# Designing a nanobody against UPF0102 protein AVO41_02975

The target is UPF0102 protein AVO41_02975 from Piscirickettsiaceae.

Target sequence: MGWFSQRTGQHKERQAARWLKQQGVHIITRNYRCKGGEIDLIGQTQDKILVFFEVKHRQTSDQGHPAEALTPQKQQRLLHAAQRFVQQHPKYQCDPMRFDLLTFLGEQTTPDWWPAAFGGW

Starting nanobody, numbered sequentially along the chain: QVKLQESGGGLVQPGGSLRLSCASSVPVSSIDLTGWYRQAPGKQRELVAGILSVGAKEYADSVKGRFTISRDDAKNTVFLQMNSLTTEDTAVYYCNALIRESGILHKYWGQGTQVTVSS

Folding the sequences together gives this model.
Amino acid sequence: MGWFSQRTGQHKERQAARWLKQQGVHIITRNYRCKGGEIDLIGQTQDKILVFFEVKHRQTSDQGHPAEALTPQKQQRLLHAAQRFVQQHPKYQCDPMRFDLLTFLGEQTTPDWWPAAFGGW
Amino acid sequence: QVKLQESGGGLVQPGGSLRLSCASSVPVSSIDLTGWYRQAPGKQRELVAGILSVGAKEYADSVKGRFTISRDDAKNTVFLQMNSLTTEDTAVYYCNALIRESGILHKYWGQGTQVTVSS
């Protein structure tokens, strides 16, 4: 599960990054990791919103609402990782932040984009 | 308009204590994350401590065990208790708030309060 699932997730993250660039998002980094958290993609919109993306792959649309899969603990870890990122990259210190979800359904190569899907901490 | 006002800074001897206050113009219980940052001369601003709306706390390694962040909702104030101060703690201390508006976390800063640890 680990090796195979991780390689499949990295493929979808690369697809998501390519698609986001087409939407005008500047991709800063992929697969950011720090002690206590990780973030799949980090980018910035043209209006200078720093966006932290989670990428999920779903087999069918009947797996419930996309945001329901994110526990409060996961959301707190995402905020922690985002703050670590900003501390390490001070040029983003004053930029507003947003946490988005990207979902791929089945074999689709174009994700659904859910802006501001997190932040209930 | 969200406004943050720090107070409680000053001159203190090594080993001493200070209590910083950050008064908020909005309910502190509605702030997603309140933090204390500090900036020493010639250095970048660094996170010292933070407290989430749900009460979870985080500290920089350099202050763990010496500093305590707390929140008083009735007073609309966040505190930083600083014990066992050393000259390395000399800095301007800033209060920061992350407030979610329409799904976007906006950042607000206070004016800063000077802490000087000197014999």
């Amino acid at each position: 599960m680990g090796w195979f699932s991780q390689r499949t997730g990295q493929h979808k993250e690369r697809q998501a990054a390519r698609w986001l660039k087409q939407q005008g998002v500047h991709i800063i980094t992929r697969n950011y990791r720090c002690k206590g958290g990780e973030i799949d993609l980090i980018g910035q919109t043209q209006d200078k919103i720093l966006v932290f993306f989670e990428v999920k792959h779903r087999q069918t649309s009947d797996q419930g609402h996309p945001a329901e899969a994110l526990t409060p603990q996961k959301q707190q870890r995402l905020l922690h990782a985002a703050q670590r990122f900003v501390q390490q990259h001070p040029k983003y210190q004053c930029d507003p932040m947003r946490f988005d979800l990207l979902t791929f359904l089945g074999e689709q190569t174009t994700p659904d984009w859910w802006p501001a899907a997190f932040g209930g901490w | 308009q969200v406004k943050l006002q720090e107070s409680g800074g000053g001159l203190v001897q090594p080993g001493g204590s200070l209590r910083l206050s950050c008064a908020s113009s909005v309910p502190v219980s509605s702030i997603d994350l309140t933090g204390w940052y500090r900036q020493a001369p010639g250095k970048q601003r660094e996170l010292v401590a933070g407290i989430l709306s749900v009460g979870a706390k985080e500290y920089a390694d350099s202050v763990k065990g010496r500093f305590t962040i707390s929140r008083d909702d009735a007073k609309n104030t966040v505190f930083l208790q600083m014990n066992s101060l050393t000259t390395e703690d000399t800095a301007v201390y800033y209060c920061n708030a992350l407030i979610r508006e329409s799904g976007i976390l906006h950042k607000y800063w206070g004016q800063g309060t000077q802490v000087t640890v000197s014999s």

All structures and binding outcomes here are computed predictions, not measurements.

## Step 1: arginine 100 to isoleucine

The binder's Arg100, in CDR3, lies against target Gly119 and hydrogen-bonds to its backbone. The replacement is predicted to be very harmful, and the starting design stays. No reliable complex emerges. Isoleucine cannot make that side-chain bond, which may matter in this setting.

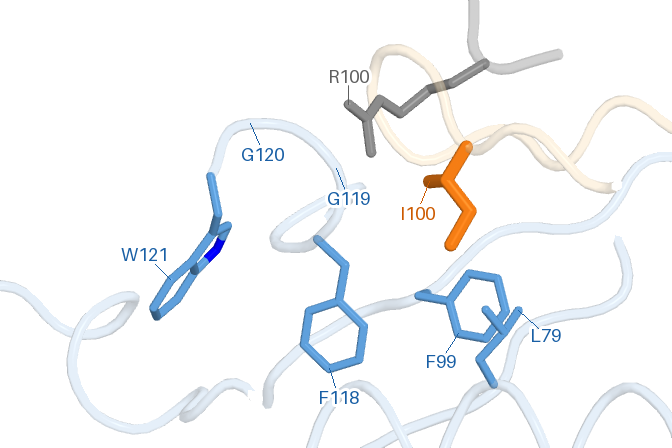
Arginine 100 to isoleucine near target Gly119 and Trp121, with the old side chain gray, the new one orange and target residues blue. The close-ups each come from a single predicted structure, whose polar contacts are dashed; only those that persist from model to model count as bonds in the text.

## Step 2: histidine 106 to tyrosine

His106, also in CDR3, only grazes target Pro96. The calculation favors tyrosine, which is carried forward. It rests against Pro96, probably because its larger aromatic face covers the proline ring better.

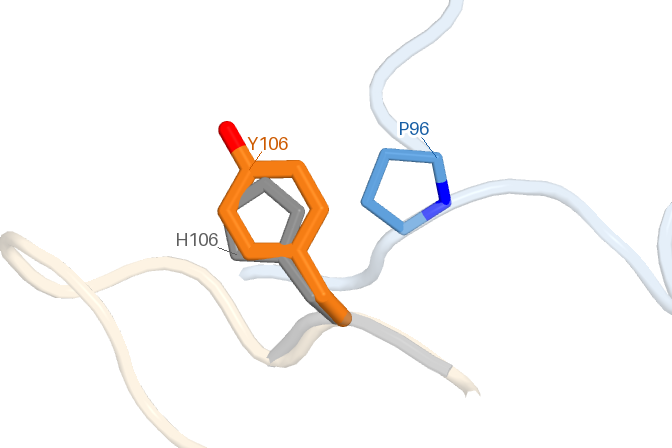
Histidine 106 to tyrosine beside target Pro96.

## Step 3: glutamate 58 to methionine, arginine 100 to leucine, isoleucine 104 to lysine

In CDR2, Glu58 hydrogen-bonds to target His80 and forms a salt bridge with target Arg84. In CDR3, Arg100 holds target Gly119, while Ile104 touches target Ile49, Pro96 and Arg98.

The trio is strongly disfavored and is dropped. The binder docks differently: Met58 meets target Met97 and Phe99, Leu100 meets target Gln76, Leu79 and His80, and Lys104 brushes Gln76. No single replacement can be blamed.

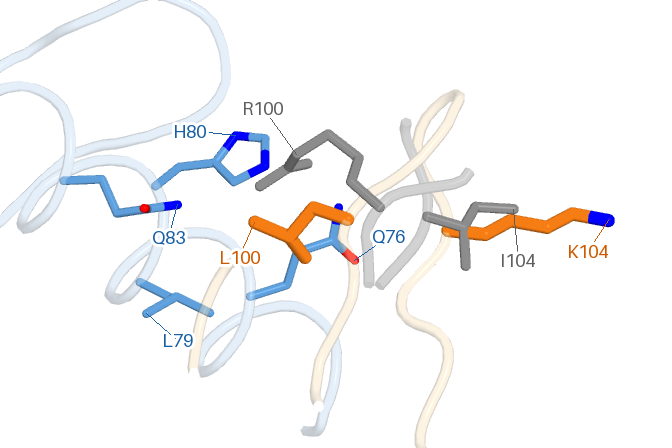
Arginine 100 to leucine and isoleucine 104 to lysine near target Gln76, Leu79 and His80, with the old binder laid onto the new pose.

## Step 4: aspartate 32 to asparagine

Asp32, in CDR1, lightly touches target Gly119 and Trp121. Asparagine is predicted to be harmful and is not kept. It settles against Trp121, but the binder's Arg100 loses its bond to Gly119. Perhaps aspartate's charge helps position the arginine in this design.

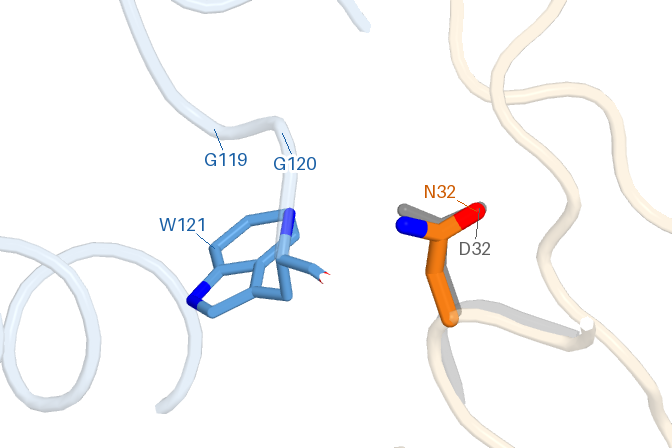
Aspartate 32 to asparagine near target Gly119 and Trp121.

## Step 5: leucine 33 to threonine, leucine 52 to phenylalanine, glycine 103 to arginine

Leu33 in CDR1 and Leu52 in CDR2 lean on target helix residues Gln83 and Gln76, respectively. Gly103 in CDR3 skims target Met97, Arg98 and Ala116.

The calculation weighs heavily against this set, so it is discarded. The model cannot place the binder reliably. Added bulk at 52 or 103 could be responsible, but the effects cannot be separated.

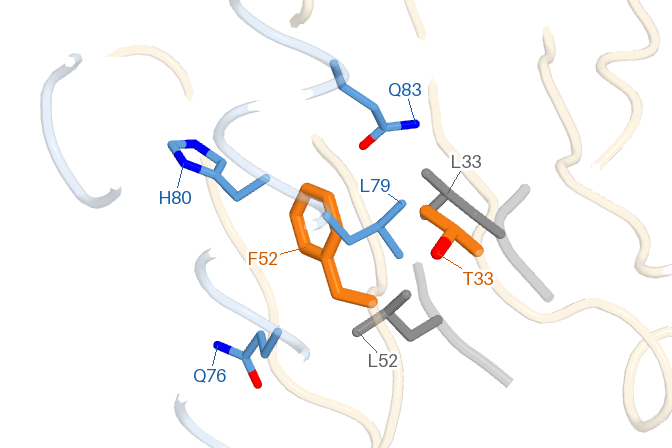
Leucine 52 to phenylalanine and leucine 33 to threonine near target Gln76, Leu79, His80 and Gln83.

## Step 6: isoleucine 104 to glutamate

The binder's Ile104 sits against target Ile49, Pro96 and Arg98. Glutamate is predicted to be very harmful and is rejected. No dependable pose remains. Despite the nearby arginine, this patch probably offers mostly nonpolar surface, where a carboxylate would be costly to bury.

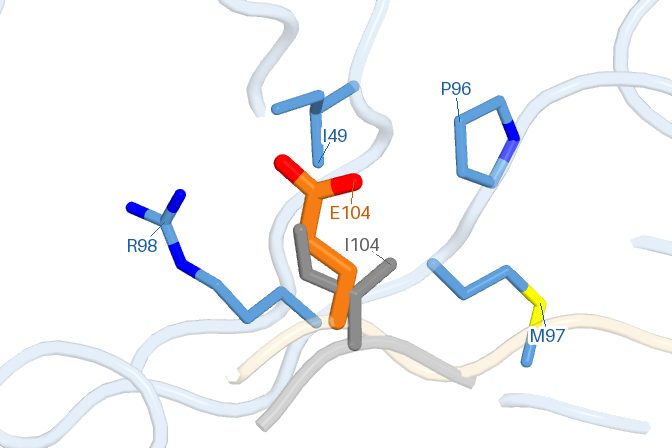
Isoleucine 104 to glutamate near target Ile49, Pro96 and Arg98.

## Step 7: lysine 107 to proline

Lys107, in CDR3, hydrogen-bonds to the backbone of target Tyr92, Gln93 and Asp95 and touches target Met97. Proline is favored and joins the best design so far.

It gives up those bonds and nestles against target Cys94 and Asp95. The binder's Leu98 now reaches target Met97, and its framework Trp109 trades packing on Gln93 for a hydrogen bond to that residue's backbone. Proline's rigid ring may hold CDR3 in a shape that suits this target loop.

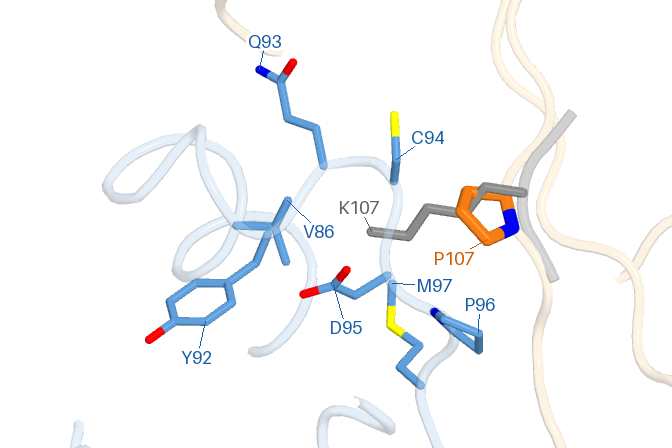
Lysine 107 to proline beside target residues Tyr92 through Met97.

## Step 8: leucine 52 to glycine, valine 54 to isoleucine, proline 107 to isoleucine

In CDR2, Leu52 covers target Gln76 and Leu79, and Val54 just reaches Gln76. Pro107 rests on target Cys94 and Asp95. Together the replacements are disfavored, and none is kept.

Gly52 makes little contact, Ile54 meets target Pro72, Gln73 and Gln76, and Ile107 shifts to target Met97. The binder's Leu105 also reaches Leu79. These gains may not repay the lost leucine and proline contacts.

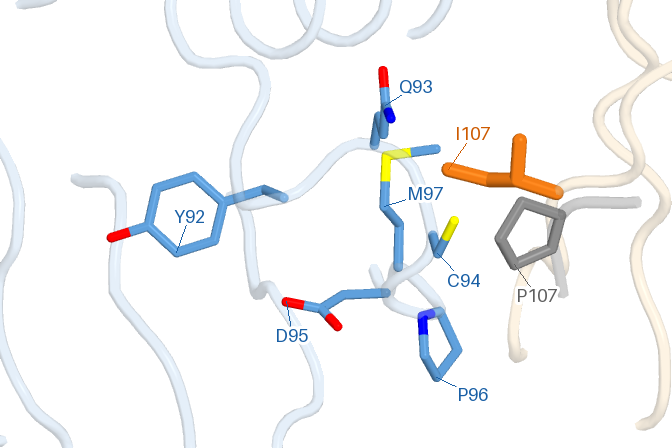
Proline 107 to isoleucine near target Cys94, Asp95 and Met97.

## Step 9: aspartate 32 to asparagine, leucine 33 to lysine, isoleucine 99 to arginine

Asp32 grazes target Trp121, Leu33 touches target Leu79 and Gln83, and Ile99 in CDR3 has no lasting target contact. The combination is predicted to be helpful, and all three carry forward.

Lys33 both lies along Gln83 and hydrogen-bonds to it, as its long chain and terminal amine allow. Asn32 remains peripheral, Arg99 has no steady partner, and the binder's Leu105 loses contact with target Phe99. The new bond is a plausible contributor, but is not tested alone. Notice that Asn32, disfavored in step 4, is acceptable in this company.

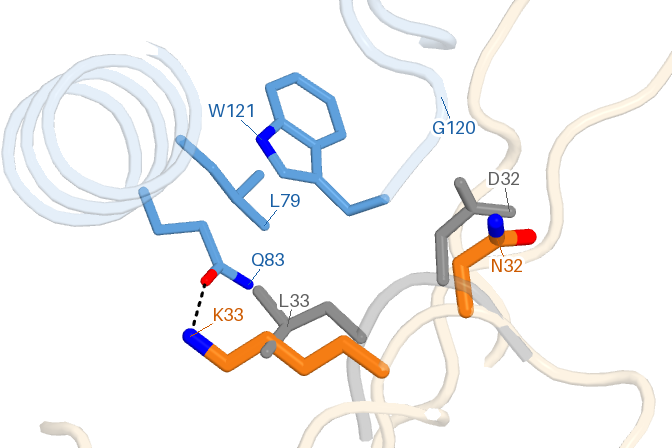
Leucine 33 to lysine and aspartate 32 to asparagine near target Leu79, Gln83 and Trp121.

## Step 10: glycine 103 to leucine

Gly103 passes lightly over target Met97, Arg98 and Ala116. Leucine is strongly disfavored, so glycine stays. Leu103 contacts Ala116, the binder's Ile104 trades target Arg98 for Ile49, and its Pro107 reaches target Pro96. The loop may need glycine's small size or backbone freedom, which would also fit step 5.

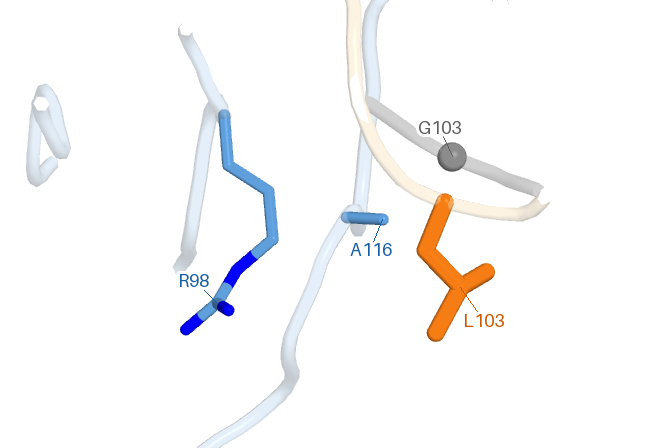
Glycine 103 to leucine near target Arg98 and Ala116.

## Step 11: asparagine 96 to isoleucine

The binder's Asn96, at the base of CDR3, has only a glancing contact with target Gln83. The prediction is that isoleucine is very harmful, and it is dropped. No credible complex is found. So faint a contact does not explain the loss, and asparagine may instead support the binder's own shape.

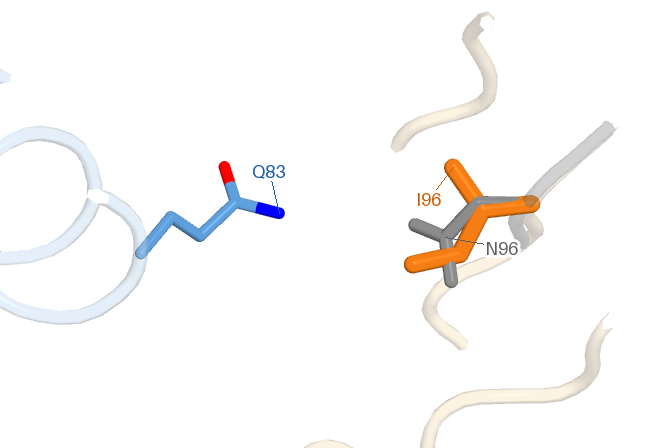
Asparagine 96 to isoleucine near target Gln83, with the variant laid onto the earlier pose.

## Step 12: asparagine 32 to glutamate, lysine 33 to leucine, proline 107 to histidine

Asn32 skims target Trp121, Lys33 bonds to target Gln83, and Pro107 lies on target Cys94 and Asp95. This group is predicted to be very harmful and is set aside.

Glu32 brushes target Leu79, Leu33 touches Gln83 without bonding, and His107 bonds to the backbone of target Gln93 and Asp95. In the framework, Tyr37 and Leu47 gain packing, but Leu47 loses its backbone bond to target Gln87 and Asp61 its salt bridge with target Lys35. The binder's Ile104 also leaves target Pro96. These scattered losses may outweigh the gains.

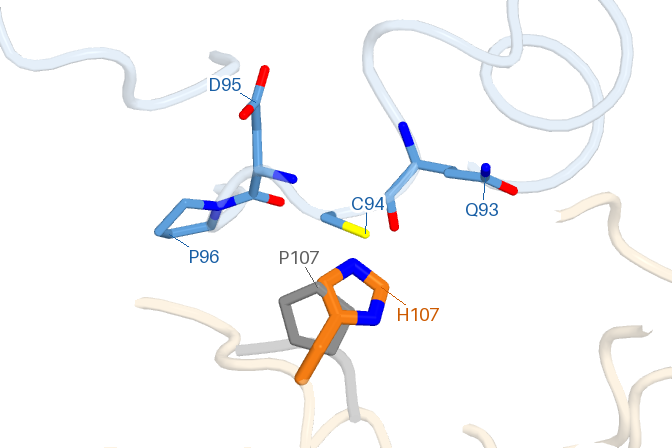
Proline 107 to histidine beside target Gln93, Cys94 and Asp95.

## Step 13: serine 53 to aspartate

Ser53, in CDR2, hydrogen-bonds to the backbone of target Trp121. Aspartate is predicted to be harmless, but brings no clear gain, so serine stays. Asp53 only grazes Trp121, and the binder's Leu105 loses contact with that residue. The serine bond therefore seems dispensable.

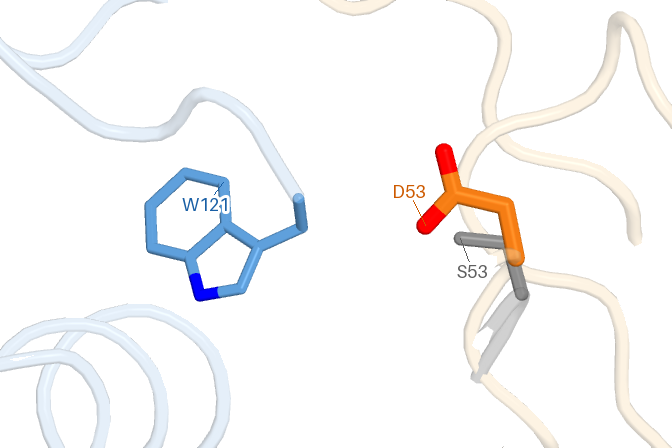
Serine 53 to aspartate beside target Trp121.

## Step 14: tyrosine 106 to arginine

The binder's Tyr106 covers target Pro96. The calculation strongly disfavors arginine, and tyrosine remains. The binder no longer docks convincingly. Together with step 2, this suggests that the proline suits a broad aromatic ring better than a flexible, charged chain.

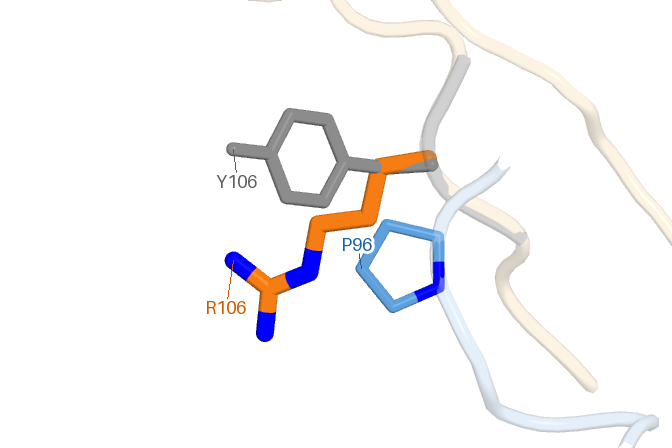
Tyrosine 106 to arginine near target Pro96, with the variant laid onto the earlier pose.

## Step 15: asparagine 96 to leucine

The binder's Asn96 sits at the edge of target Gln83. Leucine is predicted to be harmful, though less so than isoleucine, and is not adopted. Its contact with Gln83 is similarly faint, so the interface offers no explanation. Both results fit a preference for a small polar residue here.

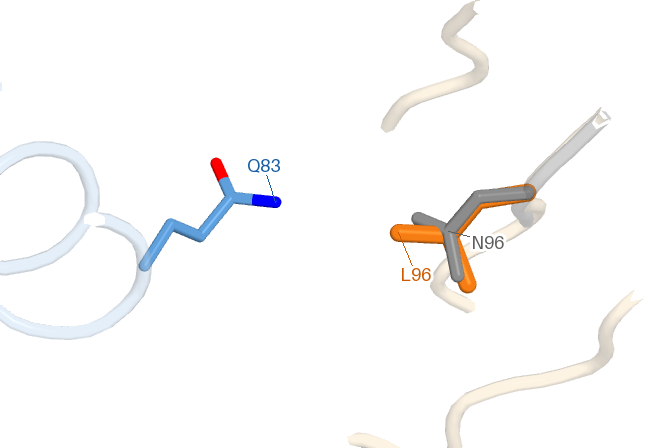
Asparagine 96 to leucine near target Gln83.

## Step 16: isoleucine 104 to valine

Ile104 now rests on target Pro96 and Arg98. The calculation is essentially indifferent to valine, and isoleucine is retained. Val104 keeps the same partners. Given the glutamate result, nonpolar character probably matters more here than exact size.

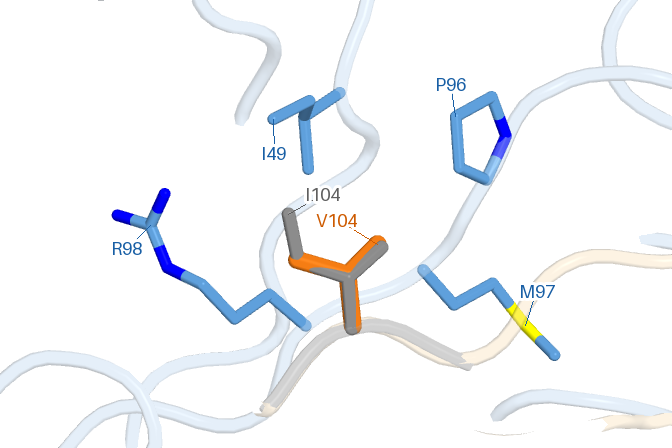
Isoleucine 104 to valine near target Pro96 and Arg98.

## Step 17: arginine 100 to isoleucine

In the best design so far, Arg100 only brushes target Gly119 and Gly120. Isoleucine is predicted to be helpful and is kept. It lies against target Gly119 and Trp121.

The same replacement was very harmful in the step 1 prediction, when arginine still bonded to Gly119. With that bond already gone and other contacts in place, there is probably little to lose and nonpolar packing to gain. A replacement's value depends on the design around it.

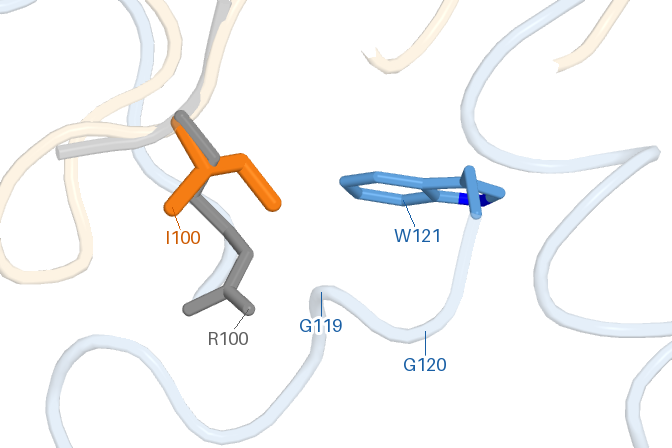
Arginine 100 to isoleucine beside target Gly119, Gly120 and Trp121.

## The resulting design and the target's preferences

The best design overall carries Asn32, Lys33, Arg99, Ile100, Tyr106 and Pro107. The calculation favors it by a large margin over the start and models its interface with confidence.

Final sequence: QVKLQESGGGLVQPGGSLRLSCASSVPVSSINKTGWYRQAPGKQRELVAGILSVGAKEYADSVKGRFTISRDDAKNTVFLQMNSLTTEDTAVYYCNALRIESGILYPYWGQGTQVTVSS

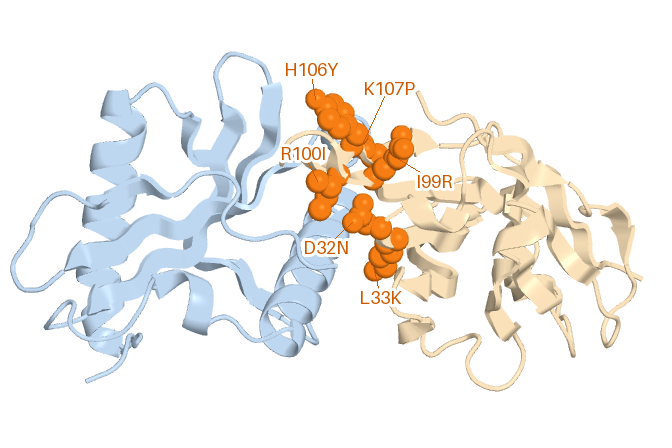
The whole final complex, with the target pale blue, the binder pale orange and side chains that differ from the start as orange spheres.

The predictions favor a CDR3 fitted along target residues Cys94 to Met97. On the binder, that means a branched nonpolar residue at 104 and tyrosine at 106 against Pro96, with proline at 107 against Cys94 and Asp95. Binder Leu98 and Leu105 cover Met97, and Leu105 also bonds to it backbone to backbone. At target Gly119 and Trp121, isoleucine at binder position 100 is favored, but only with the earlier replacements present.

Elsewhere the modelled interface is largely polar. Binder Lys33 and Tyr37 bond to target Gln83, Glu58 to His80, Leu47's backbone to Gln87, and Trp109 to Gln93's backbone. Binder Asp61 pairs with target Lys35, and Leu52 packs against target Gln76. Most of these are not tested individually.

Within the binder, the predictions argue against glutamate at 104, arginine at 106, bulk at 103, and leucine or isoleucine at 96. They favor keeping Gly103 and Asn96, even though both hardly touch the target.